# Nanobody substitutions at the interface with SSCRP

The target was the SSCRP protein from leotiomyceta.

Target sequence: MHFSTASLLAVLSASAAAAEQMQINYYNDACSSYAGQVDVTWATKLYGGPDNCYNYHFGQFANIANCYEGRCLCNFFSGQNCGGNNIGQANNGGNCVQVQNAQSFACYYS

Starting nanobody, numbered sequentially along the chain: QVQLVESGGGSAQPGGSLRLSCAVSGSIDDNVFLGWFRQAPGKQRELVARIFVAFDVANYADSVKGRFTISRDNGWNTVYLQSNSLKPEDSAVYYCNVNAFDPSSNVGYNYWGQGTQVTVSS

Here is the predicted structure of the unmutated complex.
Amino acid sequence: MHFSTASLLAVLSASAAAAEQMQINYYNDACSSYAGQVDVTWATKLYGGPDNCYNYHFGQFANIANCYEGRCLCNFFSGQNCGGNNIGQANNGGNCVQVQNAQSFACYYS
Amino acid sequence: QVQLVESGGGSAQPGGSLRLSCAVSGSIDDNVFLGWFRQAPGKQRELVARIFVAFDVANYADSVKGRFTISRDNGWNTVYLQSNSLKPEDSAVYYCNVNAFDPSSNVGYNYWGQGTQVTVSS
Repeated sequence: MHFSTASLLAVLSASAAAAEQMQINYYNDACSSYAGQVDVTWATKLYGGPDNCYNYHFGQFANIANCYEGRCLCNFFSGQNCGGNNIGQANNGGNCVQVQNAQSFACYYS
Repeated sequence: QVQLVESGGGSAQPGGSLRLSCAVSGSIDDNVFLGWFRQAPGKQRELVARIFVAFDVANYADSVKGRFTISRDNGWNTVYLQSNSLKPEDSAVYYCNVNAFDPSSNVGYNYWGQGTQVTVSS
């Protein structure tokens, strides 16, 4: 394990592999210039309700930048509450999905 | 390639029940949504319910939560919509849908049935 001394406190708080299942990055271009992120965690599932659906809109493109599980998927939907059409799906292969019309997403890992 | 055949539509009294069925033929993997949409005259087609097969997770329109149940048989070749506590506003043509997404091309595909009419008397 090659942690720097600067990450000693971050290691304690950022054993995020145990708390974070995946990271979604958002972009205003075709997944080149980072503009924001959502960290999908156990707590995100709780706030997304029983359907594991999160009402969120940001940027124009998204990908799964990090997957800390064996498989990660996110479906993006044109309506709130994961309604409307499925307009894109990101997986842990890092494909760049157009999300400018997304109003919600649901993510899954295993 | 993928063909969808709906059945089980018809007339019902308010408070009644109907069970819609959709036979799905063709080869599909588990990275798909199986579901039901509906369209009333003068309105846009709207989601009723769908299952994301890979994780067996269902989503429902708010207007049908607690009254409708989507399910599928073993092998996911038939999807059902059990429609309870029917209201006149549930009257519509109901369409079975398979939505498949190919992450390698970022292209989504939709396959639709021909529709089955549900009429709830007022």

All structures and binding effects described here were predicted by computation, and none was measured in a laboratory.

## CDR2 opposite target L73 and Y108

The first mutant carried F52I in the nanobody's CDR2, where phenylalanine packed against target L73 and Y108. Computed binding fell far below that of the starting design, which served as the baseline. No reliable pose emerged, suggesting that a branched aliphatic side chain could not stand in for the flat ring.

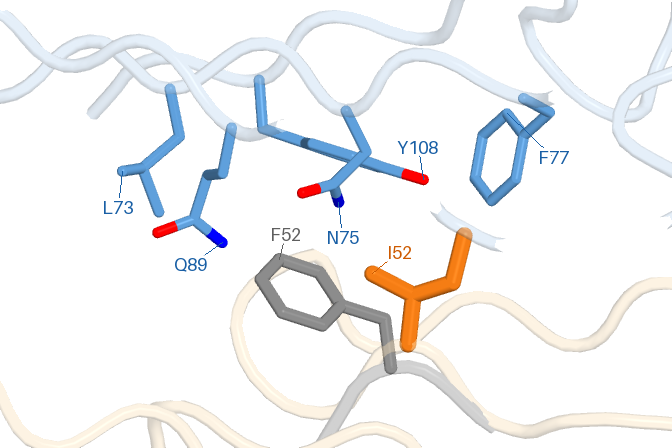
F52I laid onto the baseline pose near target L73, N75 and Y108, with the old side chain gray, the new one orange and target residues blue. Throughout, dashed lines are the polar contacts of just the one model drawn; the text follows the consensus of the predictions, so the two can differ.

F52W put a larger aromatic group in place of the same ring. This mutant was much less likely to bind, by the model, and could not be placed with confidence. The indole may have been too bulky for the space beside target L73 and Y108.

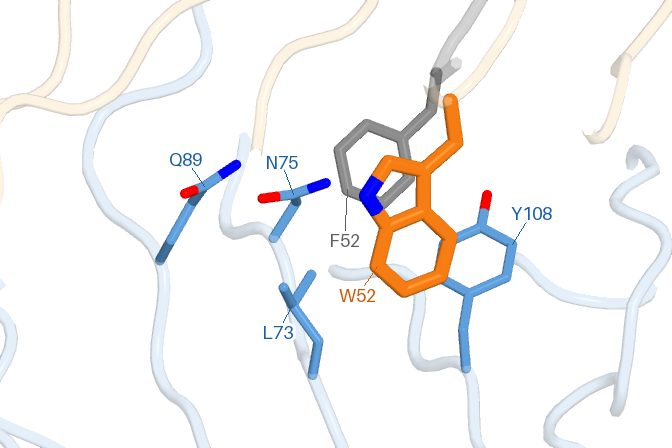
F52W with target L73, N75, Q89 and Y108.

F52G removed that side chain altogether. The mutant scored far below the baseline and had no dependable binding geometry, probably because glycine offered nothing to pack against the two target residues.

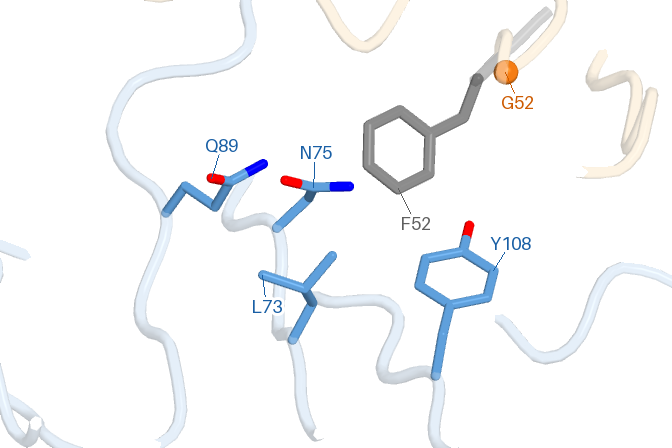
F52G laid onto the baseline pose near target L73, N75 and Y108.

## The CDR2 and CDR3 loops

A54L/N106G altered two loops. A54 in CDR2 had no consistent target contact, while N106 in CDR3 hydrogen-bonded to target N95 and the backbone of C96. Computed binding went up, and the mutant became the baseline. L54 rested against target R71, G106 formed a backbone-to-backbone hydrogen bond with target Q89, and binder P103 gained a backbone hydrogen bond to target N91. Either the added packing or a resettled CDR3 could have helped, since the substitutions came together.

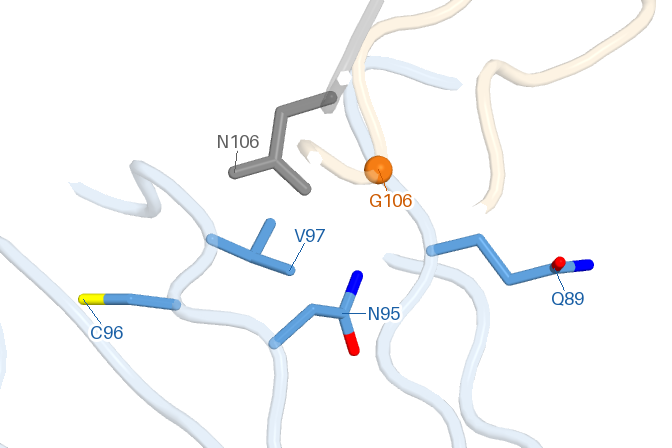
N106G with target Q89, N95, C96 and V97.

G108A added a methyl group to a CDR3 residue that only grazed target I87. The model rated this mutant more likely to bind, and it was carried forward. A108 packed against I87, while binder N99 packed against and hydrogen-bonded to target N86. Alanine plausibly filled a small gap and steadied the loop.

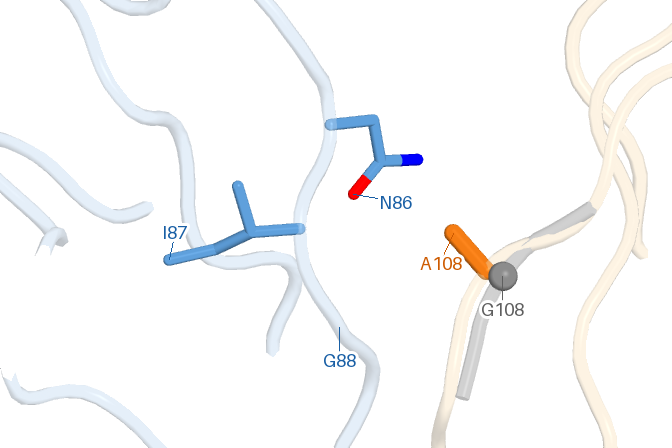
G108A with target N86, I87 and G88.

S105N changed a CDR3 residue in light contact with target N95, C96 and V97. Predicted binding was essentially unchanged, so serine was kept. Asparagine touched the same residues just as lightly, although binder P103 gained a backbone hydrogen bond to N95. This side chain appeared to contribute little.

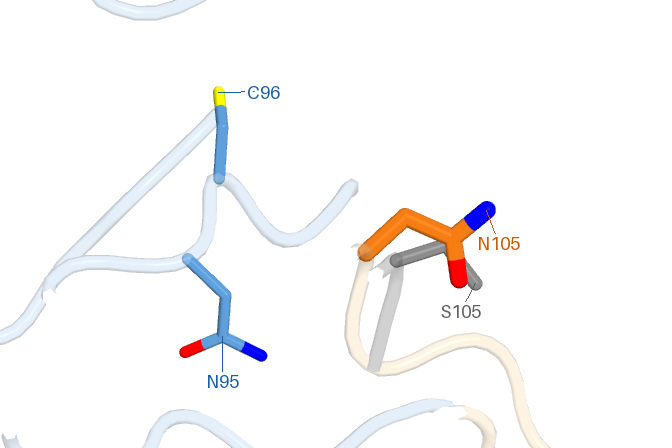
S105N with target N95 and C96.

## CDR1 and CDR2 against the target strands

N31R replaced a CDR1 asparagine that hydrogen-bonded to target Q89. The mutant scored below the baseline in the model. R31 packed against target L73 and made a backbone hydrogen bond to Q89, but its positive charge lay close to that of target R71. Binder F55 also lost its packing against target Y109 and S110. Repulsion and this loss probably outweighed the gains, which included contacts by binder L54 and P103.

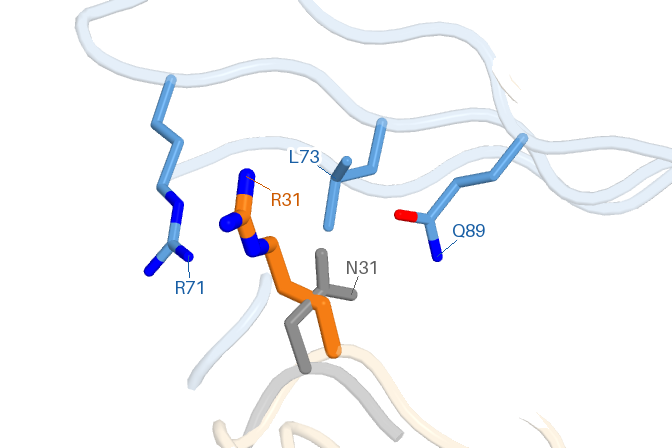
N31R with target R71, L73 and Q89.

F52G was then tested on the baseline containing A54L/N106G/G108A, in which F52 still lay against target L73 and Y108. Computed binding dropped sharply, and no convincing pose was found. The earlier gains evidently could not compensate for the missing ring.

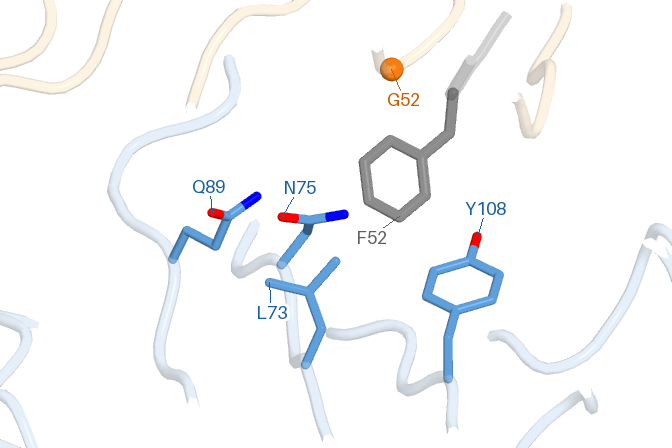
F52G with target L73, N75, Q89 and Y108.

F33V shortened a CDR1 side chain that packed against target N75, F77 and N86. By the model, binding became far less likely. The pose was too uncertain to assign contacts, but valine presumably could not span the surface that phenylalanine had covered.

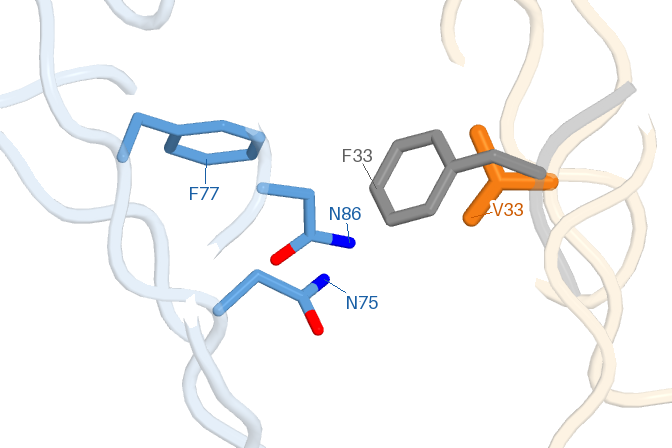
F33V laid onto the baseline pose near target N75, F77 and N86.

F33R offered those three target residues a long, charged side chain instead. It scored far below the baseline, again without a trustworthy pose. Together with the valine result, this suggested a need for a broad, uncharged surface next to target F77.

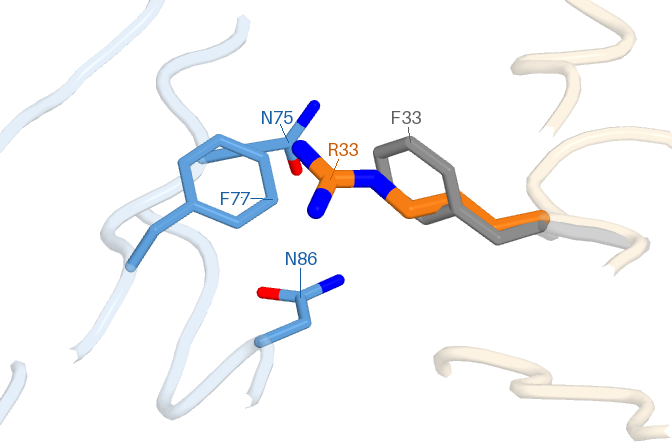
F33R laid onto the baseline pose near target N75, F77 and N86.

## Loop contacts near target Q89 and R71

G106L added a large side chain to the CDR3 residue whose backbone bonded to that of target Q89. Computed binding stayed about level, and glycine was retained. L106 preserved the bond and packed against target Q89 and N91. Binder A108 gained contacts with target N86 and I87, as did binder F52 with target N75, while binder P103 lost its bond to N91. The position thus had room for bulk, with gains and losses apparently cancelling.

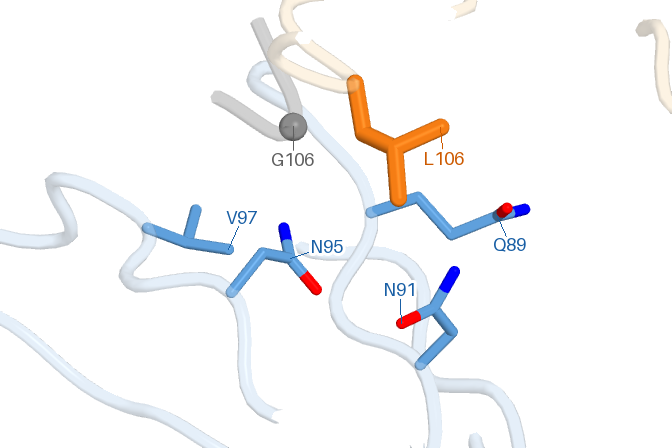
G106L with target Q89, N91, N95 and V97.

L54A/G106N restored two starting residues, at a point when L54 only brushed target R71 and L73 and G106 held the backbone bond to target Q89. Predicted binding went down steeply. A54 hardly contacted R71, and N106 bonded to target N95 in place of Q89. Binder P103 lost its bond to target N91, and binder N99 its packing against target N86. A new salt bridge from binder D30 to R71 did not compensate. The altered CDR3 contacts were a plausible cause, though the two substitutions were not separated.

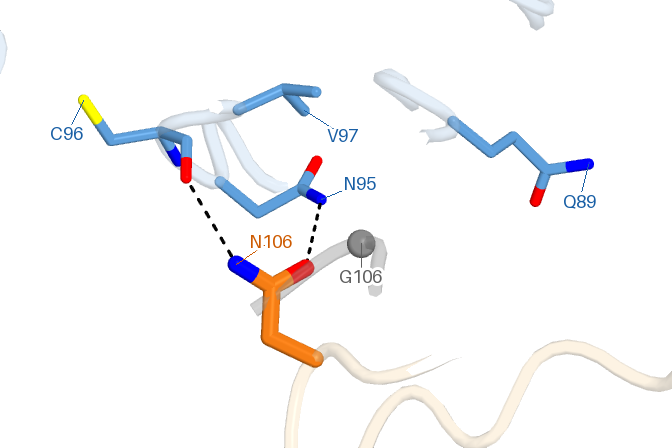
G106N with target Q89, N95, C96 and V97.

G106A added only a methyl group at the residue paired with target Q89. The mutant was much less likely to bind, according to the model. The backbone bond disappeared, leaving faint contact with target Q89 and N95, and binder F55 and N99 both lost packing. Since leucine had been tolerated, loss of the bond was a better explanation than size. The contacts did not reveal why leucine kept it and alanine did not.

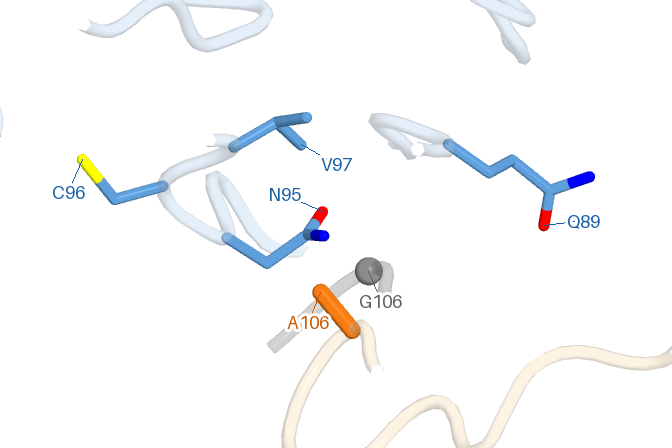
G106A with target Q89, N95, C96 and V97.

## From target Y108 to the N86 region

F52V placed a short, branched side chain where the CDR2 ring met target L73 and Y108. It scored well below the baseline, a large predicted loss. V52 scarcely reached Y108, and although binder F55 took up packing against L73, this apparently could not replace the ring.

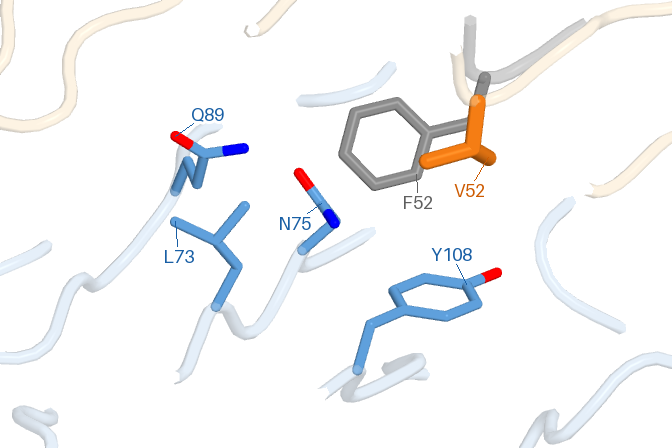
F52V with target L73, N75, Q89 and Y108.

N99V exchanged a CDR3 asparagine that both hydrogen-bonded to and packed against target N86. Computed binding rose, making this mutant the baseline. V99 kept the packing, and binder R50 now supplied a hydrogen bond to N86. Binder F52 also gained contact with target N75, and binder V57 with target G48. A compact nonpolar residue may have seated the interface better while R50 satisfied the target's amide.

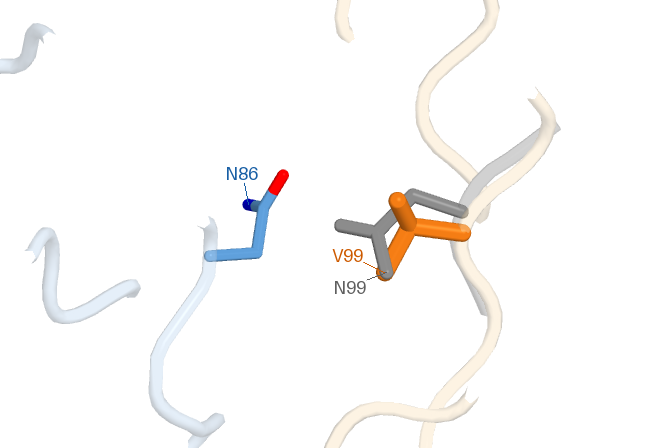
N99V with target N86.

G106D introduced a negative charge at the CDR3 residue bonded to the backbone of target Q89. The model judged binding far less likely. D106 lost that bond and made only slight contact with target N95 and C96. Binder R50 and A108 lost their contacts with target N86, and binder P103 its bond to N95. As with alanine and asparagine, the loop appeared to fit poorly without the Q89 pairing.

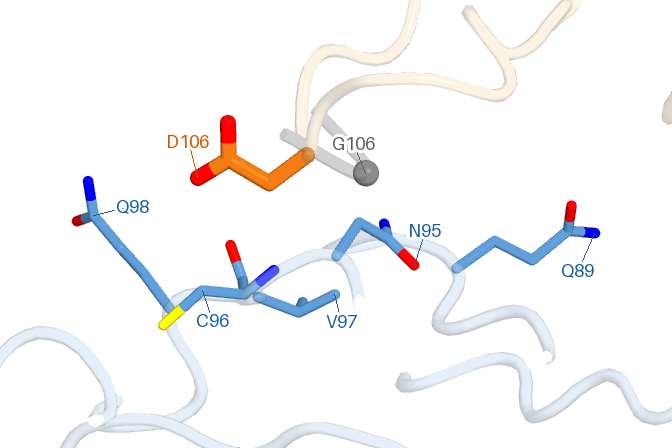
G106D with target Q89, N95, C96, V97 and Q98.

F52E/V57T made two CDR2 residues more polar. F52 had packed against target N75 and Y108, and V57 against target Y47, G48 and Y108. Computed binding went far down. E52 retained only marginal contact with N75 and Y108, and T57 with Y108. Binder R50 and V99 lost contacts with target N86, while binder F55 gained target L73 but lost S110. Reduced nonpolar packing was the likely cause. Other F52 substitutions had been very damaging alone, so the share due to V57T remained unknown.

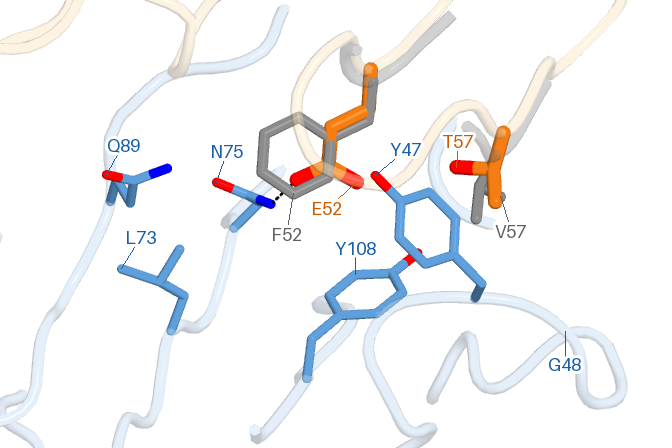
F52E/V57T with target Y47, G48, L73, N75, Q89 and Y108.

## The interface as a whole

The best design carried A54L/N99V/N106G/G108A. It was far more likely to bind than the starting nanobody, by the model, and its interface was predicted with confidence.

Final nanobody: QVQLVESGGGSAQPGGSLRLSCAVSGSIDDNVFLGWFRQAPGKQRELVARIFVLFDVANYADSVKGRFTISRDNGWNTVYLQSNSLKPEDSAVYYCNVVAFDPSSGVAYNYWGQGTQVTVSS

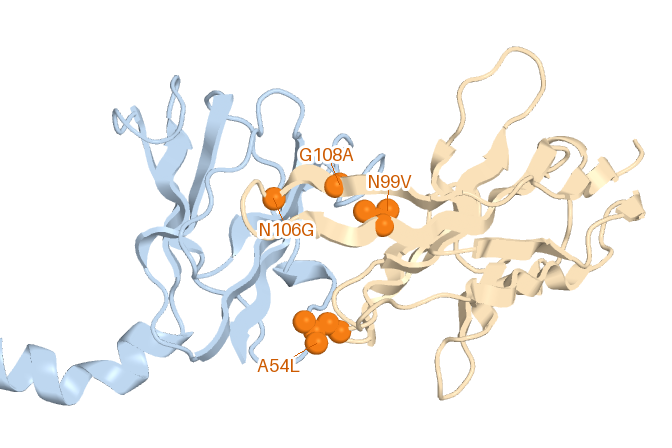
The final complex, with the target pale blue, the binder pale orange and side chains that differ from the start shown as orange spheres.

The predictions favored phenylalanine at binder position 33, against target N75, F77 and N86, and at 52, against target N75 and Y108. Every replacement tried at either position caused a large predicted loss. Binder F55, V57 and F101 supplied further nonpolar packing, and binder R50 bonded to target C82, G84 and N86, although none of these was varied alone.

In CDR3, the model favored valine at 99 and alanine at 108, both small nonpolar residues against target N86. At 106 it favored a backbone bond to target Q89, which glycine and leucine maintained but alanine, asparagine and aspartate did not. Position 105 accepted serine or asparagine, and the benefit of leucine at 54 was never isolated. At binder position 31, the predictions favored a neutral hydrogen-bonding partner for target Q89 and argued against a positive charge beside target R71.